# Notebook: an antibody Fv against a bacterial tetratricopeptide repeat protein

Target, a tetratricopeptide repeat protein from Gammaproteobacteria: ATAQTPGLLARALDPQAQPLNEEEMARLALGLRTRLQNDAGNVEGWLMLGRTRMVLGNAGTATGAYANAYRLDPKNRDAALGYA

Starting binder, an antibody Fv with VH and VL: VH: QVQLVQSGAEVKKPGASVKVSCKASGYNFARSTIHWVRQAPGQGLEWMGTIDLFFLTTNYAQKFQGRVSMTRDTSTSTVYMELSSLRYEDTAVYYCARLTPSKKSLSLKEVYFYLEYWGQGTLVTVSS VL: QSVLTQPASVSGSPGQSITISCTGTSSNLGDSSLVSWYQQHPGKAPKLMIYENSKRPSGVSSRFSGSKSGNTASLTISGLQAEDEADYYCFSGAIFKPPVFGGGTKLTVL

Structure prediction before any mutation:
């Protein structure tokens, strides 16, 4: 599962590549969460996870990711807006 | 054809703010990541921060934390970089550049990228 | 903010080959890192010359080549021409780390 995360993230960030479908977005969310287990201080990682979960319609779990980002960097507007 | 067109040169006084625009065309604006890089006269390239339009995130270099704000306007395909509390040493050319993710991923821990497309630059001069 | 180490200047004569080095640490330019190189003429925006250590974008002369071994990347320009006189920057960027530029190298063609 985590072996596919860099390819999925690269596709998500490439405006000329095929967009991720729902299953691929779910795999991305899982891969981001797994990476953050070993890099829990990474504010950008938590923000990306929060947004990915929002796109999947998982607002409850998205709130948890944004809360972690906000705790690490309270001045981050993206974390504050996402948490709210 | 991917193109990034920036706003024109600005002259500002110390303590003021400047807002530089970067208008994108030729690609799906809503799925892009824009980096801002500046270059003081006679100096090298200095990364300032990133705004990602897919994940809706910003990430600023620590040096600029608290003084820089990056925003977007999807309706005009434009990103903005605002730098406040300007000082003489903020005199520089400010560039926007679009991230292109590398297809060659060598590590599960990292996704690499390069800056394939650049705006023409915006000279901001801070003088009294 | 960290900076990849490049020589401040290099020079060569027309027709010669020159190499510009770019050295980092295992944390910012290790074995899995990918490096890109940018050429900048005075008053102009940087232009991508090499990406993913050794690839050339369309329209970039095959006189430009890149390599990376250990924590050092190299840009080689063969058949040096007057228009190659410019500043050159190496760069490594990853999504989850602050990106880093080299300090820049001024190439003079004598």

Residues were numbered sequentially along each chain shown, not by an antibody scheme. The structures were predicted, and the labels for better or worse binding were computed from those predictions; nothing here was measured.

## The site

Tetratricopeptide repeats are helical hairpins that commonly serve as platforms for binding other proteins. The modelled site had a nonpolar floor of helix residues, chiefly target Leu9, Ala12, Leu13, Leu28, Leu47 and Met48. Charged target residues, Arg35, Glu44, Arg51 and Asp78, lay around it. To one side ran a loop from Asp14 to Pro19, rich in proline.

In the starting model, VH Phe54 and Phe55 and VL Ile95 and Phe96 packed on the helices. VH Arg31 hydrogen-bonded to the loop's backbone, VH Thr58 to Asp78 and VH Asn59 to Glu44, while VH Glu110 formed a salt bridge with Arg35. VH Pro101 and Val111 covered the target's first helix.

Each round below applied its substitutions to the template, meaning the best design so far.

## Round 1: VH phenylalanine 55 to aspartate, serine 107 to methionine

Phe55, in CDR-H2, packed on target Leu9, Ala12, Leu13, Leu28, Met48 and Arg51. Ser107, in CDR-H3, only grazed Pro6.

The double variant's affinity probably sank far below the template's, so the template stayed as it was. The model gave no reliable placement for either new side chain. A likely reason is that aspartate put a negative charge where a nonpolar ring had sat among nonpolar residues.

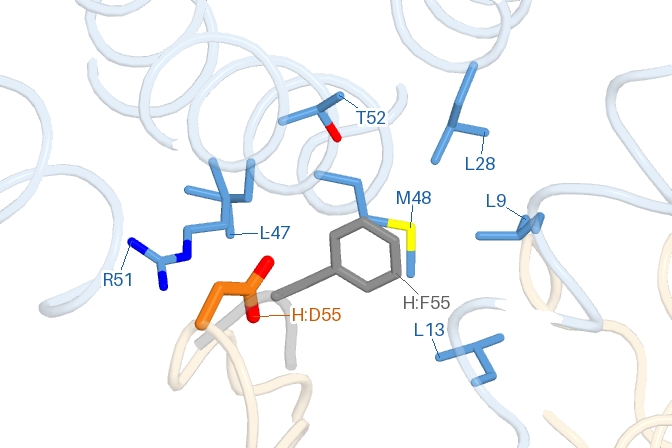
Close-up of VH phenylalanine 55 to aspartate, laid onto the earlier design's pose, with the old side chain gray, the new one orange and target residues including Leu9, Leu13, Leu28 and Met48 blue. Dashes in these pictures mark polar contacts in a single prediction; only those that persist from model to model count as bonds in the text.

## Round 2: VH phenylalanine 55 to methionine, serine 107 to tryptophan

The same two positions changed again. Phe55 still had its broad nonpolar contact, and Ser107 its slight touch on Pro6.

Annotation // VH phenylalanine 55 to methionine, serine 107 to tryptophan // probably a worse binder. The template was kept. Met55 held Leu13, Met48 and Arg51 but lost Leu9, Ala12 and Leu28, and Trp107 found no lasting contact. Methionine is nonpolar but lacks an aromatic ring, which may be why it covered less of the floor.

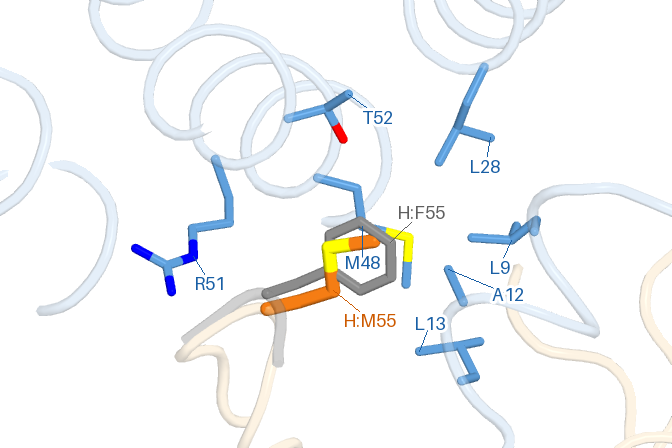
Close-up of VH phenylalanine 55 to methionine, with target residues including Leu9, Leu13, Leu28 and Met48.

## Round 3: VH proline 101 to phenylalanine, VL isoleucine 95 to histidine

VH Pro101, in CDR-H3, packed on target Ala10, Leu13 and Asp14. VL Ile95, in CDR-L3, packed on Leu9, Leu13 and Met48.

So here's the deal with this variant: it was predicted to bind the target far worse, and the template stood. Phe101 kept Ala10 and Asp14 but lost Leu13. His95 kept all three of its neighbors, VH Leu106 gained Gly7, and VH Phe55 lost Ala12. These modest shifts don't account for so large a drop. Polar histidine may have suited its nonpolar neighbors poorly, but the two substitutions were not separated.

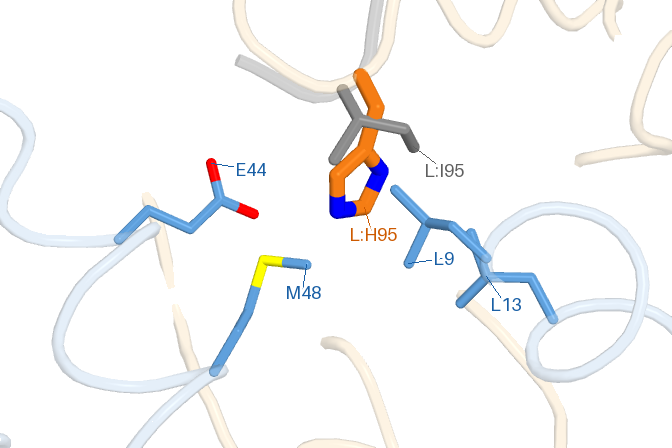
Close-up of VL isoleucine 95 to histidine, with target residues Leu9, Leu13, Glu44 and Met48.

## Round 4: VH phenylalanine 54 to tryptophan, phenylalanine 55 to leucine

Phe54 packed on target Ala12 and Met25, and its backbone hydrogen-bonded to Arg51. Its neighbor Phe55 still covered the nonpolar floor.

The double variant's affinity probably fell far below the template's, and nothing was carried forward. Neither new residue could be placed with confidence, so its contacts are unknown. One change enlarged a side chain while the other shrank one and removed its ring; a poorer fit is plausible, though which substitution mattered more can't be told.

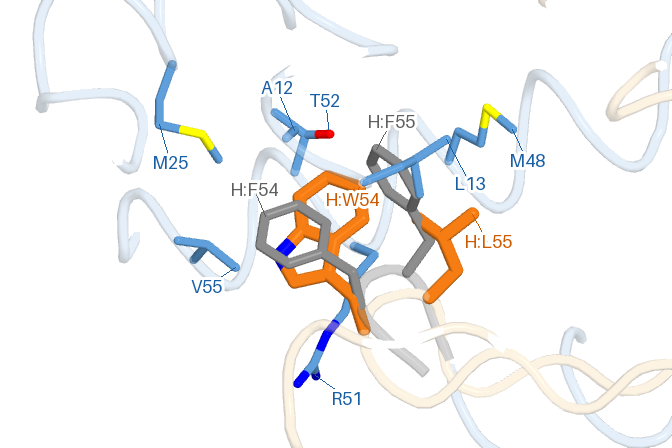
Close-up of VH phenylalanine 54 to tryptophan and phenylalanine 55 to leucine, with target residues including Ala12, Leu13, Met25, Met48 and Arg51.

## Round 5: VH threonine 57 to histidine, serine 107 to arginine

Thr57, in CDR-H2, packed on target Leu47 alone. Ser107 still made only its faint contact with Pro6.

Annotation // VH threonine 57 to histidine, serine 107 to arginine // probably a better binder. Both substitutions entered the template. His57 packed on Glu44, Leu47, Met48 and Asp78, while Arg107 touched Pro6 no more than serine had. VH Arg98 also gained a hydrogen bond to Gln16. Histidine's larger, polar ring probably suited this mix of nonpolar and acidic neighbors.

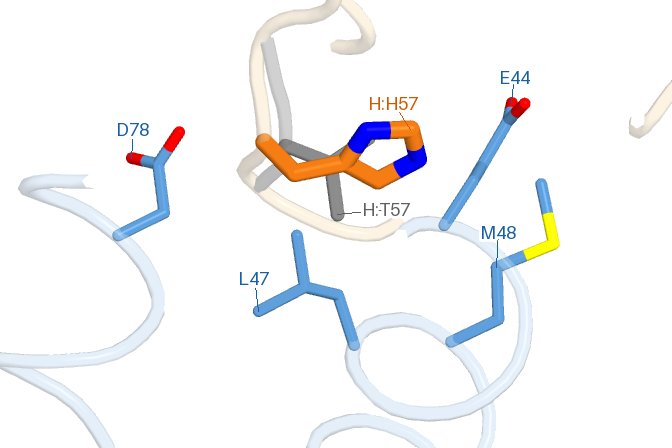
Close-up of VH threonine 57 to histidine, with target residues Glu44, Leu47, Met48 and Asp78.

## Round 6: VH leucine 56 to glycine, histidine 57 to isoleucine

Leu56 packed on target Arg51. The newly adopted His57 lay against Glu44, Leu47, Met48 and Asp78.

So here's the deal with this variant: it was predicted to bind the target far worse, and the template was unchanged. No dependable pose emerged for either residue. Isoleucine is nonpolar, so it probably suited the acidic neighbors less well than histidine; glycine, with no side chain to pack, may have added to the loss.

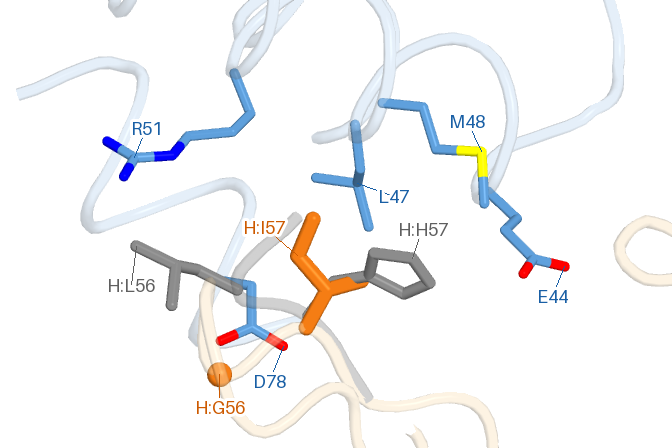
Close-up of VH leucine 56 to glycine and histidine 57 to isoleucine, laid onto the earlier design's pose, with target residues Glu44, Leu47, Met48, Arg51 and Asp78.

## Round 7: VH leucine 56 to arginine, leucine 106 to isoleucine

Leu56 again started out packed on target Arg51. Leu106, in CDR-H3, made only marginal contact with Pro6.

The double variant's affinity probably rose above the template's, and both substitutions were carried forward. Arg56 still packed on Arg51 despite the matching positive charges, Ile106 packed on Gly7, and VL Ile95 lost Leu9. The contacts don't clearly explain the gain: two like charges close together would ordinarily be a cost, and the new contact at Gly7 was small.

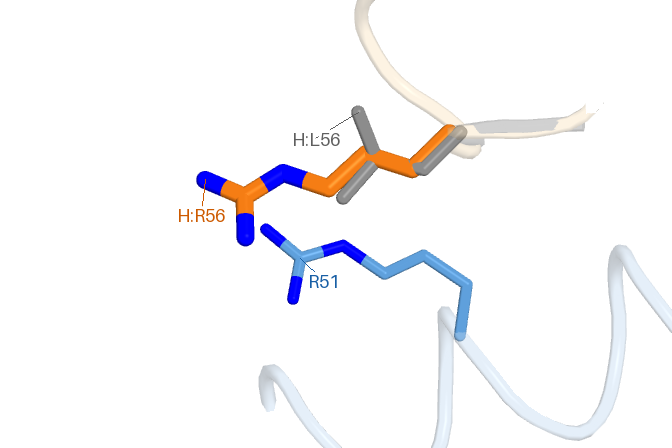
Close-up of VH leucine 56 to arginine, with target residue Arg51.

## Round 8: VH phenylalanine 54 to leucine, lysine 109 to arginine

Phe54 packed on target Ala12 and Met25, with its backbone hydrogen-bonded to Arg51. Lys109, in CDR-H3, lay at the fringe of Pro6 and Arg35.

Annotation // VH phenylalanine 54 to leucine, lysine 109 to arginine // probably a far worse binder. The template was retained. Leu54 kept only Ala12, while Arg109 formed a salt bridge with Asp39. The whole pose shifted: VH Arg31 lost its bond to the backbone of Pro15, and Phe55 lost Ala12 and Leu28. Leucine's smaller, ringless side chain probably filled the site less well, and the new salt bridge did not make up for the losses.

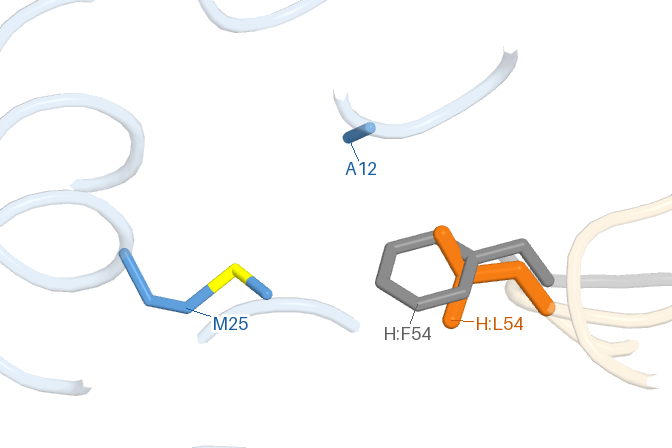
Close-up of VH phenylalanine 54 to leucine, with target residues Ala12 and Met25.

## Round 9: VH arginine 31 to isoleucine, serine 32 to proline

Arg31, in CDR-H1, used its side chain to hydrogen-bond to the backbone of target Arg11, Asp14, Pro15 and Ala17, and it packed on Pro15 and Pro19. Ser32 brushed Pro15.

So here's the deal with this variant: it was predicted to bind the target far worse, and the template held. The model settled on no trustworthy position for either residue. Proline's rigid ring may have disturbed the shape of CDR-H1, but the lost arginine can't be ruled out as a cause.

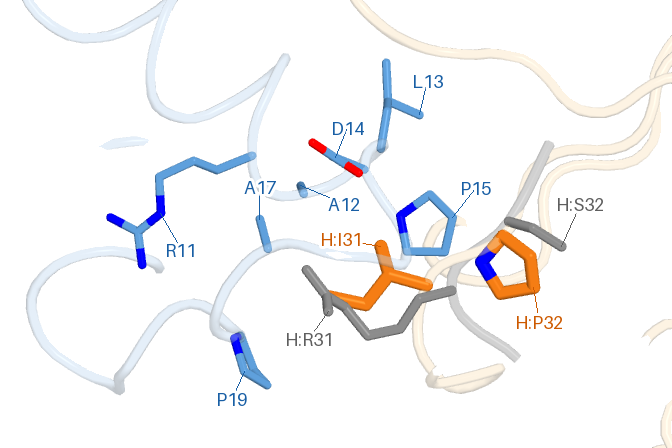
Close-up of VH arginine 31 to isoleucine and serine 32 to proline, with target residues including Arg11, Asp14, Pro15, Ala17 and Pro19.

## Round 10: VH arginine 56 to glycine, leucine 108 to isoleucine

Arg56 packed on target Arg51, like charge beside like charge. Leu108, in CDR-H3, had only a glancing contact with Pro6.

The double variant's affinity probably dropped far below the template's, and neither substitution was kept. The new contacts could not be read with any confidence. Glycine took away the side chain that covered Arg51 and may have loosened the loop; the leucine to isoleucine change was subtler, though it was not tested apart.

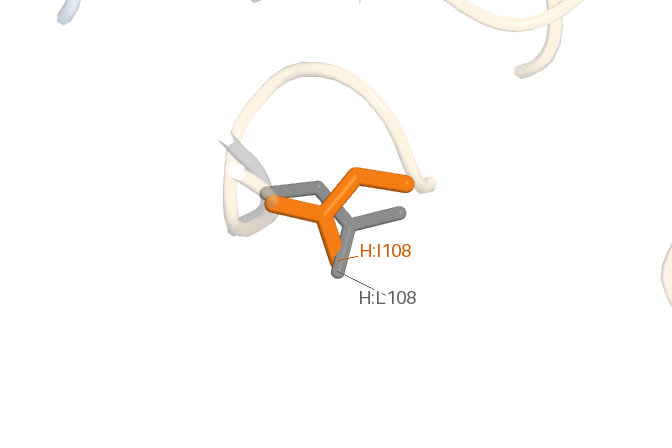
Close-up of VH leucine 108 to isoleucine, laid onto the earlier design's pose, with no target residue close enough to be drawn.

## Round 11: VH phenylalanine 55 to valine, VL phenylalanine 96 to isoleucine

VH Phe55 packed across target Leu9, Ala12, Leu13, Leu28, Met48 and Arg51. VL Phe96, in CDR-L3, packed on Leu9, Arg35, Asn42, Glu44, Gly45 and Met48.

Annotation // VH phenylalanine 55 to valine, VL phenylalanine 96 to isoleucine // probably a far worse binder. The template carried on unaltered. Neither replacement had a well-defined place in the model. Both were nonpolar but smaller and without a ring, so lost aromatic packing is a reasonable inference, with the blame unassigned between the chains.

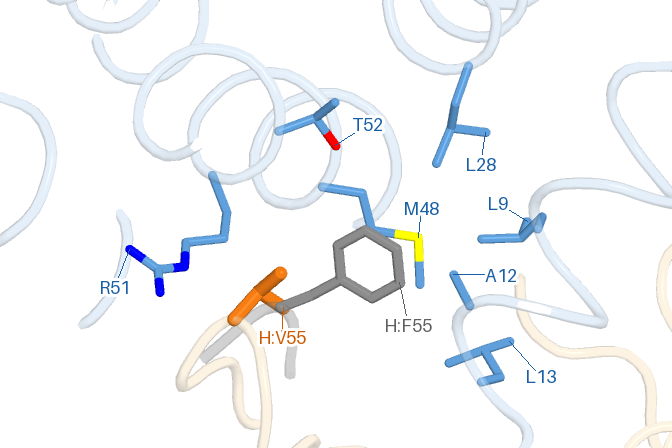
Close-up of VH phenylalanine 55 to valine, laid onto the earlier design's pose, with target residues including Leu9, Leu13, Leu28 and Met48.

## Round 12: VH tyrosine 27 to glycine, aspartate 52 to tyrosine

Tyr27, in CDR-H1, packed on target Pro15. Asp52, in CDR-H2, hardly met Leu13 and Met48.

So here's the deal with this variant: it was predicted to bind the target better, and it became the template. Tyr52 packed on Leu13, Glu44 and Met48 and hydrogen-bonded to Glu44. Gly27 made no stable contact, though VH Asn28 took up packing on Pro15, and Phe55 lost Leu28. The likely gain was at position 52, where an aromatic ring replaced a negative charge close to acidic Glu44.

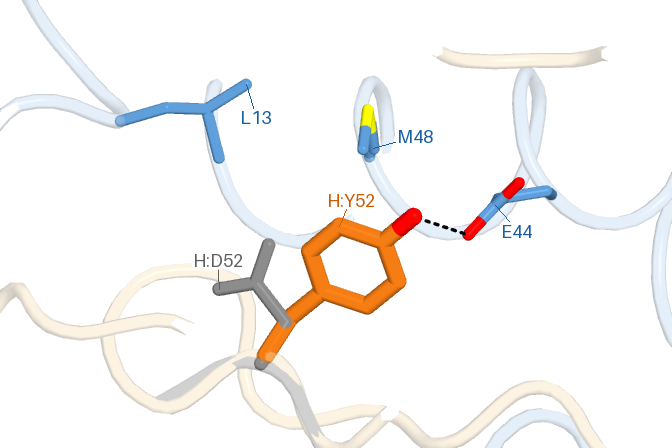
Close-up of VH aspartate 52 to tyrosine, with target residues Leu13, Glu44 and Met48.

## Round 13: VL isoleucine 95 to leucine, phenylalanine 96 to leucine

VL Ile95 packed on target Leu13 and Met48. VL Phe96 reached Leu9, Arg35, Asn42, Glu44, Gly45 and Met48.

The double variant's affinity probably sank below the template's, which remained in place. Leu95 gained Leu9, but Leu96 kept only Glu44 and Met48. VH Tyr52 lost its packing on Leu13 and Met48, and VH Arg31 its bond to the backbone of Pro15; the backbone of VH Lys109 gained one to Arg35. The missing ring at position 96 probably explains its narrower contact.

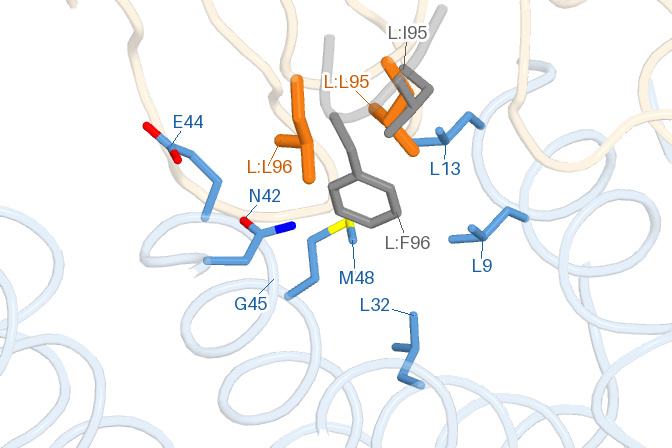
Close-up of VL isoleucine 95 to leucine and phenylalanine 96 to leucine, with target residues including Leu9, Leu13, Glu44, Gly45 and Met48.

## Round 14: VH proline 101 to glycine, serine 105 to asparagine

Pro101 packed on target Ala10, Leu13 and Asp14. Ser105, also in CDR-H3, skimmed Pro6, Gly7 and Ala10.

Annotation // VH proline 101 to glycine, serine 105 to asparagine // probably a worse binder. The template was not replaced. Gly101 lost its contacts, while Asn105 packed on Pro6. Ile106 came off Gly7, and the backbone of Lys109 hydrogen-bonded to Arg35. Glycine had no side chain with which to replace proline's nonpolar packing, a plausible source of the loss.

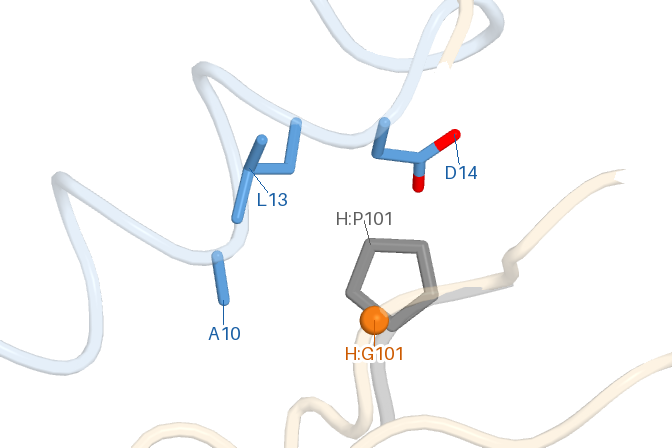
Close-up of VH proline 101 to glycine, with target residues Ala10, Leu13 and Asp14.

## Round 15: VH arginine 56 to phenylalanine, VL isoleucine 95 to methionine

VH Arg56 packed on target Arg51, and VL Ile95 on Leu13 and Met48.

So here's the deal with this variant: it was predicted to bind the target worse, leaving the template in force. Phe56 still packed on Arg51, and Met95 added Leu9. The backbone of VH Lys109 gained a hydrogen bond to Arg35, and VH Phe113 packed on Leu13. Against that, Phe55 lost Ala12 and VH Asn59 lost Glu44. Gains and losses were mixed, and the contacts don't explain the result.

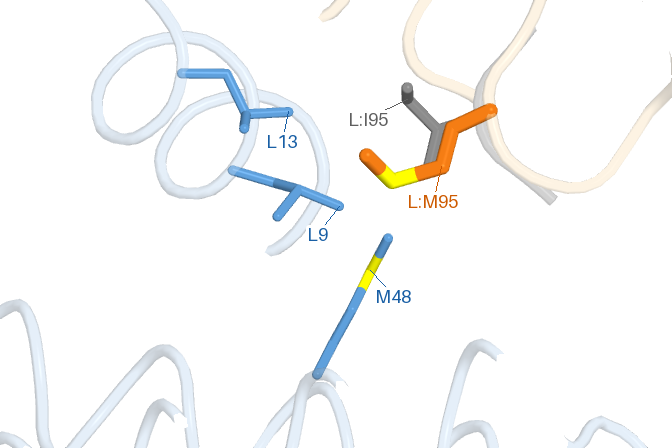
Close-up of VL isoleucine 95 to methionine, with target residues Leu9, Leu13 and Met48.

## Round 16: VH asparagine 28 to phenylalanine, tyrosine 52 to phenylalanine

Asn28 packed on target Pro15. Tyr52 packed on Leu13, Glu44 and Met48 and hydrogen-bonded to Glu44.

The double variant's affinity probably stayed level with the template's, so the template did not change. Phe28 packed on Pro15 and Gln16. Phe52 kept all of the packing but not the hydrogen bond, and Arg31 lost its bond to the backbone of Arg11 and its packing on Pro19. At position 52, the ring may matter more than the hydroxyl, unless Phe28 offset a loss there.

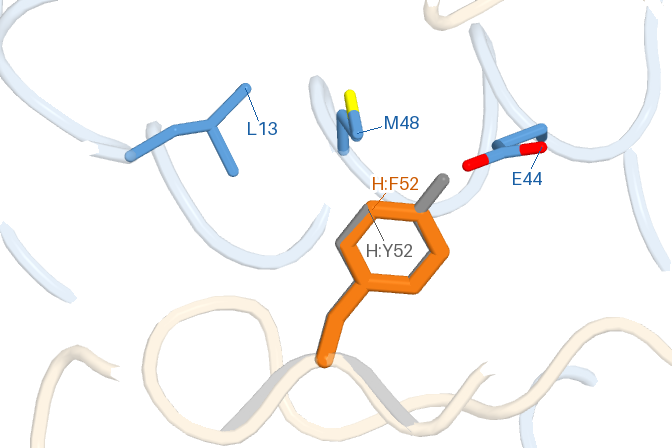
Close-up of VH tyrosine 52 to phenylalanine, with target residues Leu13, Glu44 and Met48.

## Round 17: VH threonine 33 to valine, serine 105 to lysine

Thr33, in CDR-H1, was barely in reach of target Leu13. Ser105 lay near Pro6, Gly7 and Ala10 without firm contact.

Annotation // VH threonine 33 to valine, serine 105 to lysine // probably a neutral change. The template was left alone. Val33 packed on Leu13, as a nonpolar side chain plausibly would, and Phe54 gained target Val55. Lys105 made no durable contact, and Ile106 lost Gly7. These small gains and losses may have balanced.

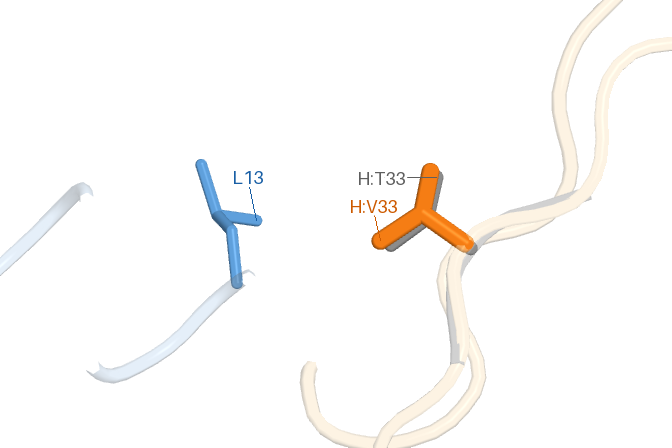
Close-up of VH threonine 33 to valine, with target residue Leu13.

## Round 18: VH arginine 31 to phenylalanine, serine 32 to phenylalanine

Arg31 hydrogen-bonded to the backbone of target Arg11, Asp14, Pro15 and Ala17 and packed on Pro15 and Pro19. Ser32 just touched Pro15.

So here's the deal with this variant: it was predicted to bind the target about the same, and the template was kept. Both phenylalanines packed on Pro15, while Asn28 lost that contact. Aromatic packing on proline may have compensated for the hydrogen bonds that Arg31 had supplied.

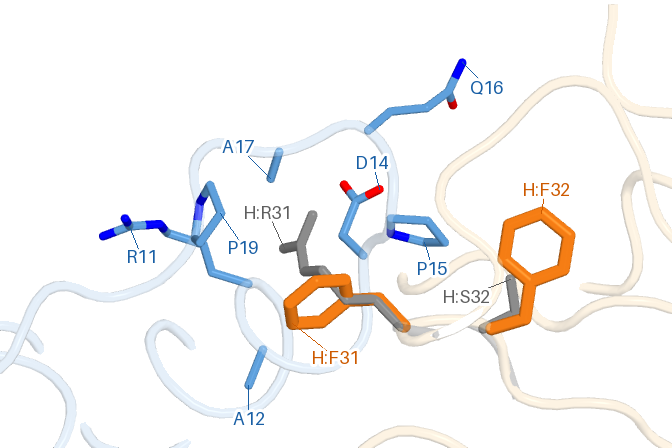
Close-up of VH arginine 31 to phenylalanine and serine 32 to phenylalanine, with target residues including Arg11, Asp14, Pro15, Ala17 and Pro19.

## The best design

The overall best was the template set in round 12. It differed from the start at six VH positions: Gly27, Tyr52, Arg56, His57, Ile106 and Arg107. It was predicted to bind far better than the starting design, and its modelled interface was confident.

Final binder, VH and VL: VH: QVQLVQSGAEVKKPGASVKVSCKASGGNFARSTIHWVRQAPGQGLEWMGTIYLFFRHTNYAQKFQGRVSMTRDTSTSTVYMELSSLRYEDTAVYYCARLTPSKKSIRLKEVYFYLEYWGQGTLVTVSS VL: QSVLTQPASVSGSPGQSITISCTGTSSNLGDSSLVSWYQQHPGKAPKLMIYENSKRPSGVSSRFSGSKSGNTASLTISGLQAEDEADYYCFSGAIFKPPVFGGGTKLTVL

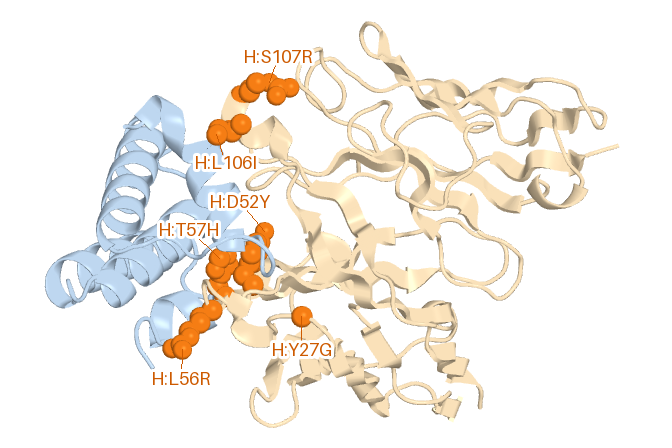
The whole final complex, with the target pale blue, the binder pale orange and the side chains that differ from the start shown as orange spheres.

## What this target wants from a binder

The predictions favored aromatic side chains over the nonpolar floor. VH Phe55 was the clearest case: aspartate, methionine, leucine and valine all fared worse there, though always alongside a second substitution. VH Phe54 and VL Phe96 pointed the same way with fewer trials. At VH 52, a ring against Leu13, Glu44 and Met48 was favored over aspartate, and tyrosine and phenylalanine looked interchangeable.

Near Glu44 and Asp78, the predictions favored histidine at VH 57 over threonine or isoleucine. At VH 56, arginine was in the best design, while glycine fared far worse twice and phenylalanine worse once, always with a partner change; the contacts don't say why arginine did well.

VH Pro101 and VL Ile95 were best left alone in every trial, though never tested singly. Against the proline-rich loop, VH 31 tolerated either arginine or phenylalanine, so its hydrogen bonds did not appear essential; the isoleucine variant failed only in company with proline at 32.

What the predictions advise against is charge at VH 55, glycine at VH 56 or 101, and trading the central rings for smaller aliphatic side chains. A new salt bridge at the edge, as in round 8, did not rescue a weakened center.